The target is the adaptor protein ClpS core domain-containing protein from Lentisphaerae bacterium RIFOXYA12_FULL_48_11.

Target sequence: MATISNNPAITVDISSAVKPEDMYQVILWNDDHNEAFFVVRCLMQVFNHDSPLAIKIMLEANNNGKAIAEVEGAESAKLHGEQMQSFGLTVTVEKI

Starting nanobody, numbered sequentially along the chain: QVQLVESGGGLVQAGGSLRLSCAASGFSKPVWRMEWYRQAPGKEREGVAGIDDDGHGTRYADSVKGRFTISRDNAKNTVYLQMNSLKPEDTAVYYCNVLYVENPDDLGLYWGQGTQVTVSA

Backbone model:
Amino acid sequence: MATISNNPAITVDISSAVKPEDMYQVILWNDDHNEAFFVVRCLMQVFNHDSPLAIKIMLEANNNGKAIAEVEGAESAKLHGEQMQSFGLTVTVEKI
Amino acid sequence: QVQLVESGGGLVQAGGSLRLSCAASGFSKPVWRMEWYRQAPGKEREGVAGIDDDGHGTRYADSVKGRFTISRDNAKNTVYLQMNSLKPEDTAVYYCNVLYVENPDDLGLYWGQGTQVTVSA
Repeated sequence: MATISNNPAITVDISSAVKPEDMYQVILWNDDHNEAFFVVRCLMQVFNHDSPLAIKIMLEANNNGKAIAEVEGAESAKLHGEQMQSFGLTVTVEKI
Repeated sequence: QVQLVESGGGLVQAGGSLRLSCAASGFSKPVWRMEWYRQAPGKEREGVAGIDDDGHGTRYADSVKGRFTISRDNAKNTVYLQMNSLKPEDTAVYYCNVLYVENPDDLGLYWGQGTQVTVSA
């Protein structure tokens, strides 16, 4: 929603159109306690990532301290974040 | 010494079938996961199907479900892709990859050279 003019004749009512869903990042944090293979399996199971992407995410978290595992809507991000946490991984869910 | 050899590609008419094979050699033990990918001209490589070492982790792209079947022979370290009801849209170079686990912190991802599949109308 943004009306950028005080001229009502050119104001477009975007509030009645299709609104974007709020999006969240599921962030995987580096964790020296879990084995790389286990992390990759969790990423594939929870997010349905293929092998190359799951490995990339795991390596990025390992090398850079964190990685974005997925971007999705609020309910899915919360569910998948909790699933990852239940496996013992360090994961946060953050609104974009 | 590690080698992935794809075979079984070729030219087939729409509605036909092909069976792809990928034999993985040079590994000291069975590989954990084997997957098929494809890349059509001008497109990015996309996943087609995957299977883990016990056969329970099968996955298929939506575009191939019901038409393609992935299977593996662990004694031969070989993965197969049975492709039925082929469509011109299935035309691509098909690649296998292998996820090998030497130990839980030592993973290897290996790709084959690809085999051409061409489906004529």

All structures, and all judgments of whether a change strengthens, weakens or maintains binding, come from computation rather than measurement.

The first design applies G47A/D52N/D105R to the starting nanobody. Framework G47 and CDR2 residue D52 have no steady target contact, while D105 in CDR3 rests against target E35 and hydrogen-bonds to the backbone of target A36. Predicted binding is stronger, and this design becomes the reference, on which further replacements are made. R105 stays against E35 without the hydrogen bond, A47 grazes target D50, N52 remains out of contact, and binder Y37 leaves D50. Removing a negative charge beside a glutamate may help, although no replacement is isolated.

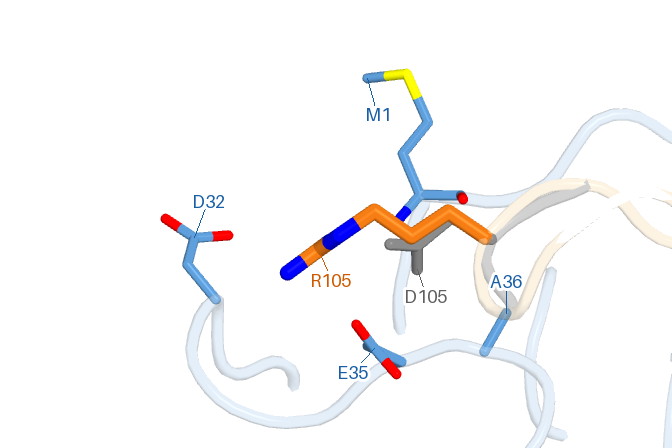
D105R near target E35 and A36, with the old binder overlaid on the new pose, the old side chain gray, the new one orange and target residues blue. Dashes in these pictures mark polar contacts in a single prediction; the description keeps to bonds found in a majority of the models.

P104T alters a CDR3 proline that lies against target E35 and forms backbone-to-backbone hydrogen bonds with target A36 and F37. The replacement is predicted to diminish binding greatly. Threonine keeps those bonds, adds one to E35 and touches F37, so the contacts do not explain the loss. Proline's ring may hold the loop in a suitable shape.

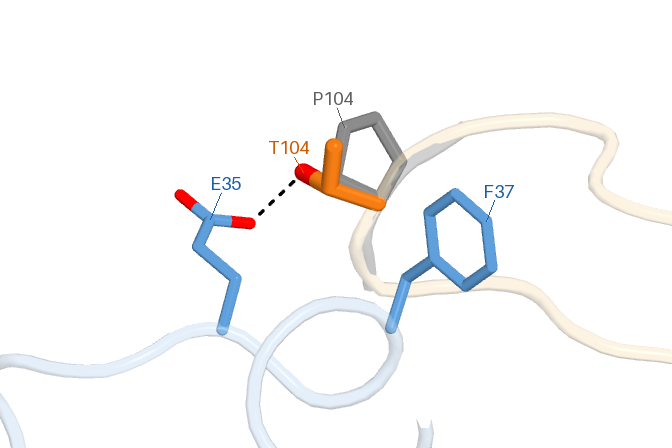
P104T beside target E35 and F37.

L107A shortens a CDR3 leucine that sits against the helical target residues A36, F37 and V40. Predicted binding is much weaker, and no reliable pose emerges. A methyl group is probably too small to cover this hydrophobic patch.

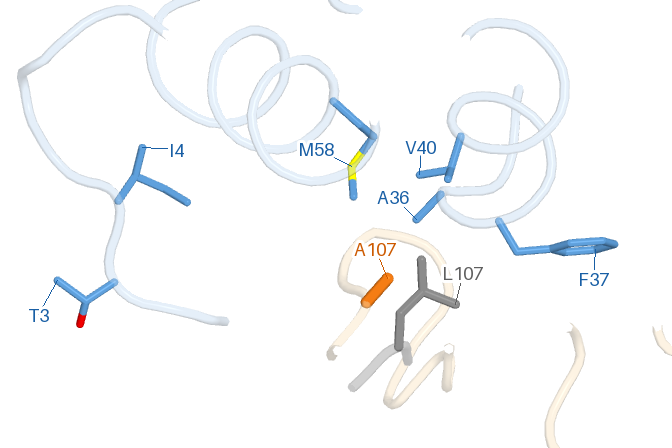
L107A with target A36, F37 and V40.

Further along CDR3, L109 contacts target P52 and I55. L109H is predicted to be strongly deleterious. The complex cannot be modelled with confidence, but a flat, polar imidazole plausibly fits these nonpolar residues less well than leucine.

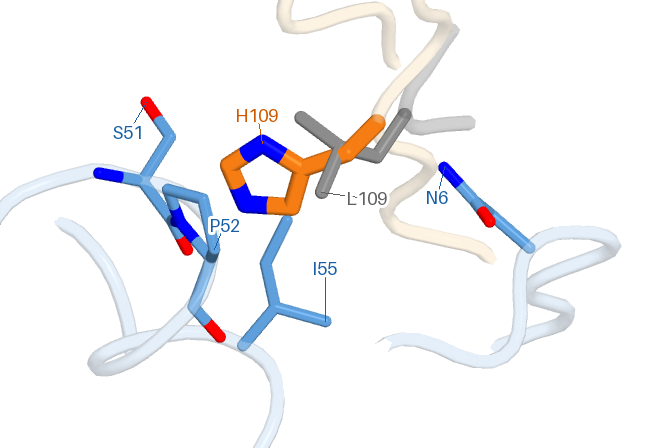
L109H near target P52 and I55, overlaid on the reference pose.

L99R places a long, charged side chain where a CDR3 leucine meets target I55. It is predicted to impair binding severely, leaving the binder's placement uncertain. Burying a charge against isoleucine would likely be costly.

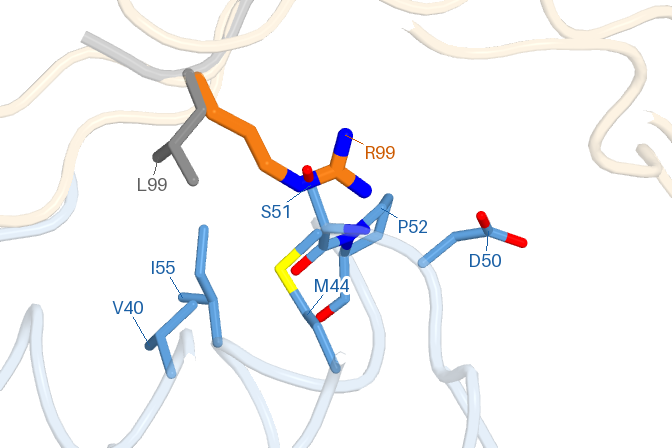
L99R near target S51 and I55, overlaid on the reference pose.

L99M/G108D/L109I exchanges both leucines that touch target I55, one of which also touches P52, along with a CDR3 glycine lacking steady contact. Predicted binding is far weaker, with no dependable pose. Methionine and isoleucine remain hydrophobic, so their shapes may matter, but the aspartate could equally disturb the loop.

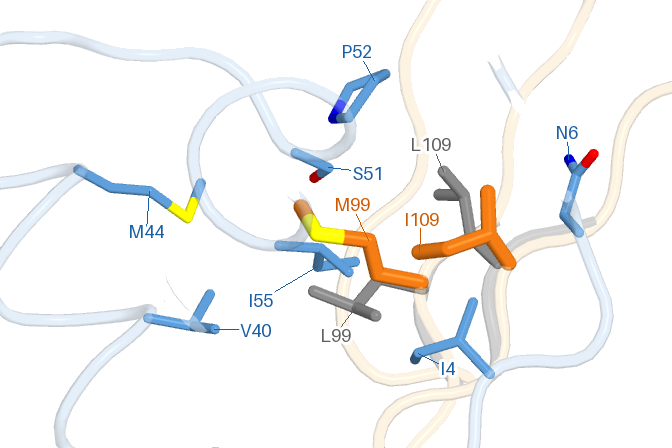
L99M and L109I near target P52 and I55, overlaid on the reference pose.

R105V replaces the arginine lying against target E35. The change is predicted to diminish binding sharply, and the resulting pose is unreliable. A short, branched, nonpolar side chain may suit neither this acidic neighbor nor the loop's conformation.

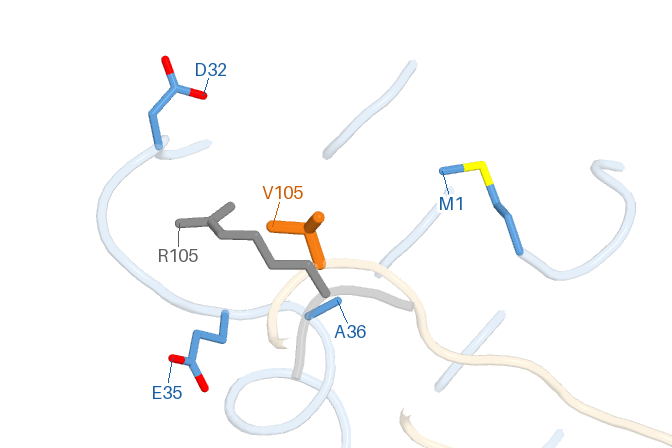
R105V with target D32, E35 and A36.

L109T puts a smaller, hydroxyl-bearing residue in place of the leucine on target P52 and I55. Predicted binding is weaker. Threonine only brushes I55, and the pose shifts: binder W32 trades target M44 for V40, and binder E35 loses its hydrogen bond to the backbone of target S51. New hydrogen bonds, from binder Y37 to S51 and from R105 to target N30, apparently do not compensate for the lost packing.

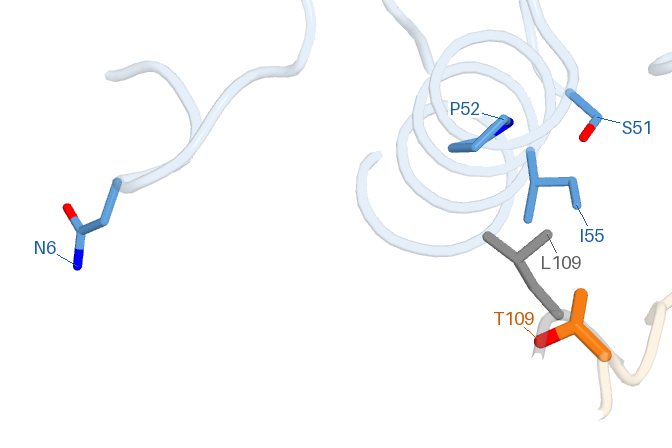
L109T beside target P52 and I55.

L99A trims the other leucine on target I55 to a methyl group. This is predicted to be highly deleterious, and no convincing pose is found. Since alanine fares poorly as well as arginine, the position probably needs nonpolar bulk and not merely an absence of charge.

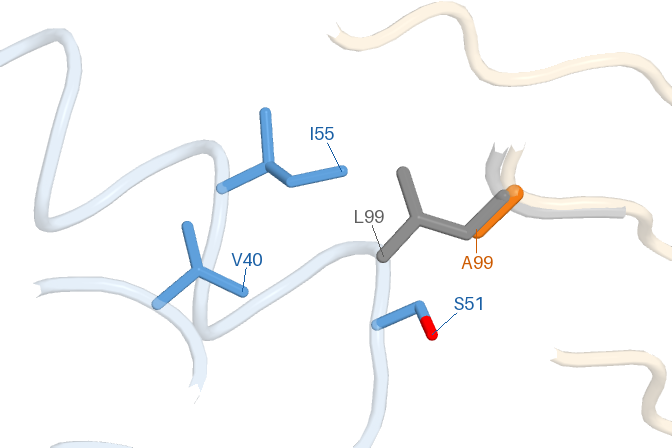
L99A near target V40, S51 and I55, overlaid on the reference pose.

L99N/P104K/L109N makes polar both the leucines over target P52 and I55 and the proline beside target E35, A36 and F37. The combination is predicted to impair binding greatly and yields no trustworthy complex. Each position has already proved sensitive alone, so any of the three could be responsible.

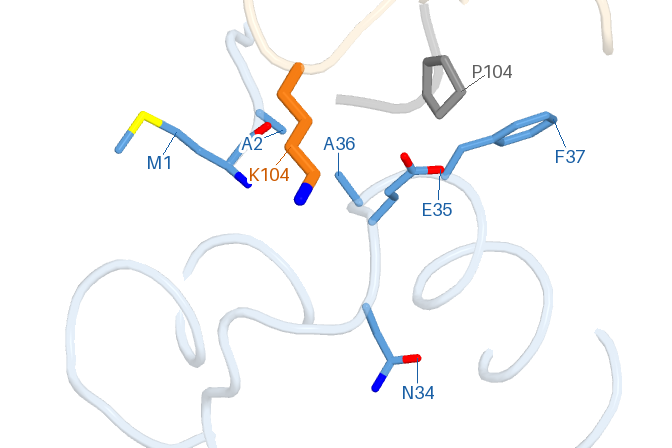
P104K near target E35, A36 and F37, overlaid on the reference pose.

N52L/P104D/R105Y changes a noncontacting CDR2 residue and the two CDR3 residues against target E35. Predicted binding is much weaker, and the binding mode is unresolved. Losing the proline and placing an acid near E35 are plausible causes, though neither is tested separately here.

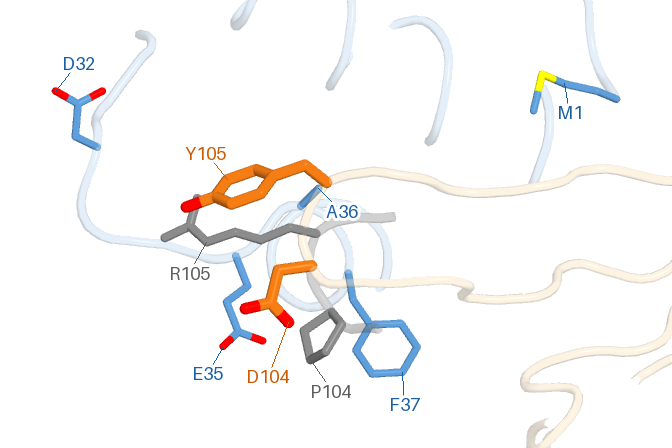
P104D and R105Y with target E35, A36 and F37.

L99V/R105Y/L109D alters the residues that touch target I55, E35 and the P52–I55 pair, respectively. It is predicted to diminish binding. V99 and Y105 keep their partners, but D109 scarcely reaches either of its own. Binder E35 loses packing and a backbone hydrogen bond at target S51, while binder Y37 regains target D50. Poorer nonpolar packing may contribute, but the contacts do not explain why the penalty is milder than for several single replacements.

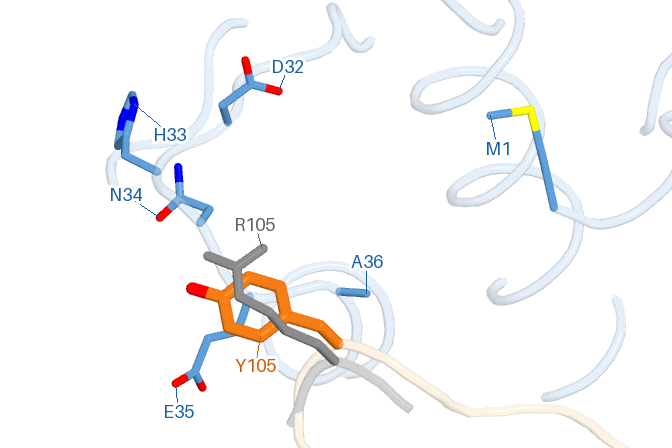
R105Y beside target D32, E35 and A36.

R105N substitutes a short, neutral amide for the arginine against target E35. The replacement is predicted to improve binding, and this design becomes the reference. N105 retains the E35 contact and restores the hydrogen bond to the backbone of target A36. Asparagine seems to offer the original aspartate's geometry without its negative charge.

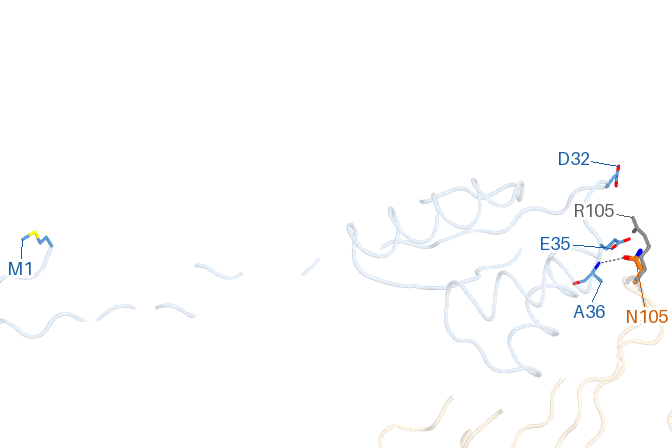
R105N with target E35 and A36.

N97A/V101D/L107M acts within CDR3, where N97 grazes target P52, V101 contacts target F37, and L107 covers target A36, F37 and V40. Predicted binding is weaker. In a shifted pose, A97 has no steady contact, D101 hardly meets F37, and M107 keeps A36 but otherwise turns to target I55 and M58. Binder D53 gains a salt bridge with target R41, while binder W32 loses target M44. Uncovering the aromatic ring of F37 may outweigh the new ion pair.

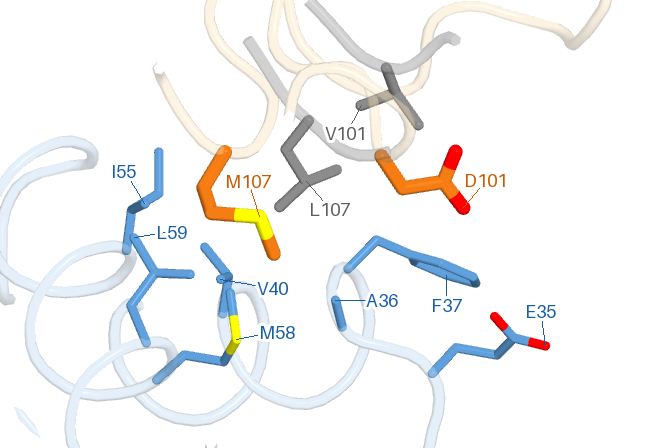
L107M and V101D with target A36, F37, V40, I55 and M58.

I51S/N52I/N105D combines changes at two noncontacting CDR2 positions with one at the asparagine that touches target E35 and bonds to A36. It is predicted to be strongly deleterious, and no pose is well supported. The returning acid may repel E35, although the CDR2 replacements could also unsettle the nanobody itself.

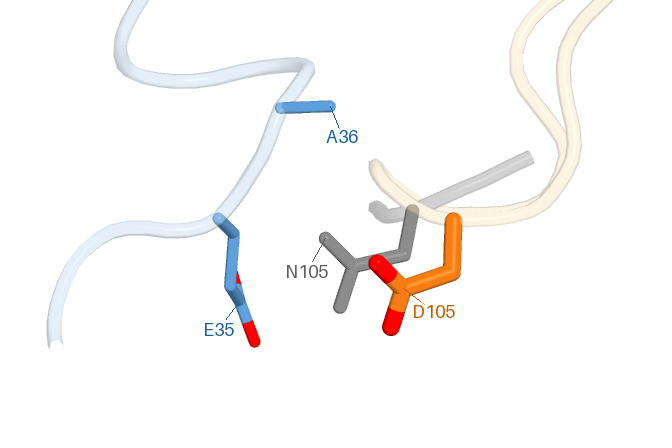
N105D near target E35 and A36, overlaid on the reference pose.

I51T/N103S/N105D pairs the same replacement beside target E35 and A36 with changes at I51 and CDR3 residue N103, neither in steady contact. Predicted binding is far weaker. The pose shifts, with T51 and S103 still away from the target. D105 keeps the A36 hydrogen bond but brings its charge close to that of E35. Repulsion is a reasonable inference, though both designs carrying N105D also replace I51.

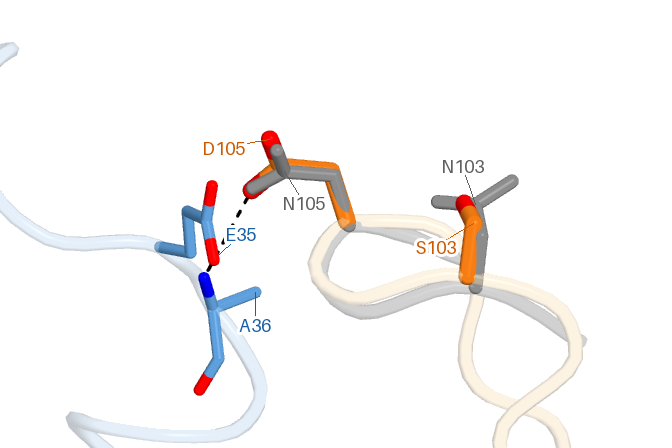
N105D and N103S with target E35 and A36.

N97Y/L99V/L109I enlarges the residue grazing target P52 and replaces two leucines, L99 on target S51 and I55 and L109 on P52 and I55. The combination is predicted to impair binding severely. Y97 now rests on P52, but V99 and I109 each retain only I55, and binder E35 loses its packing and backbone hydrogen bond with S51. Side chains branched close to the backbone may fit less well than leucine, or the tyrosine may crowd the site.

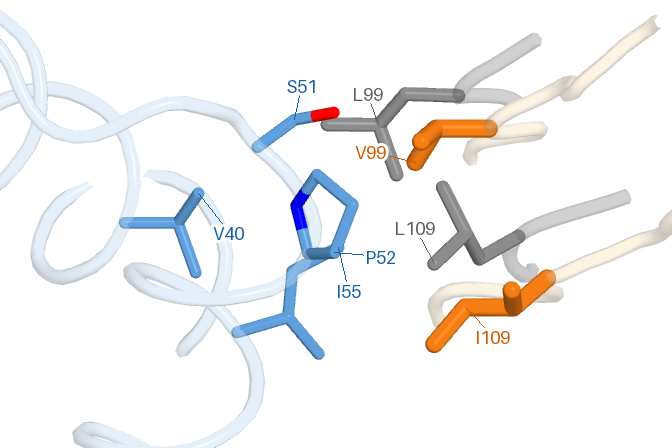
L109I and L99V with target S51, P52 and I55.

The best design overall is G47A/D52N/D105N relative to the start. Its predicted binding is much stronger than the starting nanobody's, and its interface is modelled with moderate confidence.

Its sequence is: QVQLVESGGGLVQAGGSLRLSCAASGFSKPVWRMEWYRQAPGKEREAVAGINDDGHGTRYADSVKGRFTISRDNAKNTVYLQMNSLKPEDTAVYYCNVLYVENPNDLGLYWGQGTQVTVSA

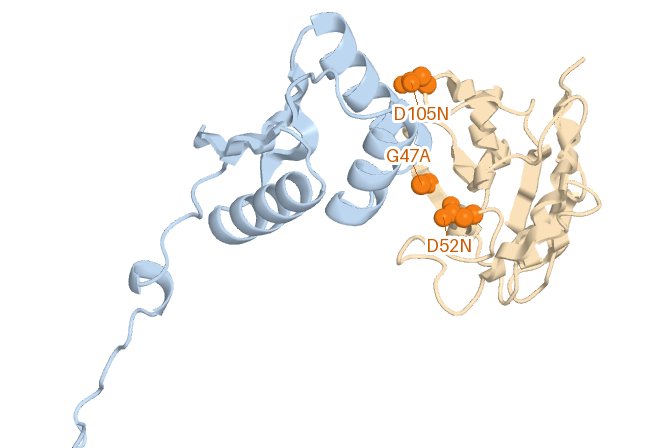
The whole final complex, with the target pale blue, the binder pale orange and side chains differing from the start as orange spheres.

For this target, the predictions favor nonpolar cover of two helical patches. Binder L107 and V101 serve the patch around target A36, F37 and V40, while L99 and L109 serve the one around P52 and I55. Leucine is preferred at 99, 107 and 109, where every design with a substitute fares worse. Beside target E35, the favored residues are proline at binder position 104 and, at 105, a neutral asparagine able to hydrogen-bond to the A36 backbone.

Other modelled contacts remain untested by replacement. Binder W32 lies on target F37, R41 and M44, binder Y37 and W111 flank P52, binder E35 hydrogen-bonds to S51, and binder R59 forms a salt bridge with D50. The predictions argue against shrinking the leucines or making them polar, removing the proline, and placing valine or, less certainly, an acid at 105. Added hydrogen bonds or salt bridges do not rescue the designs that give up nonpolar packing.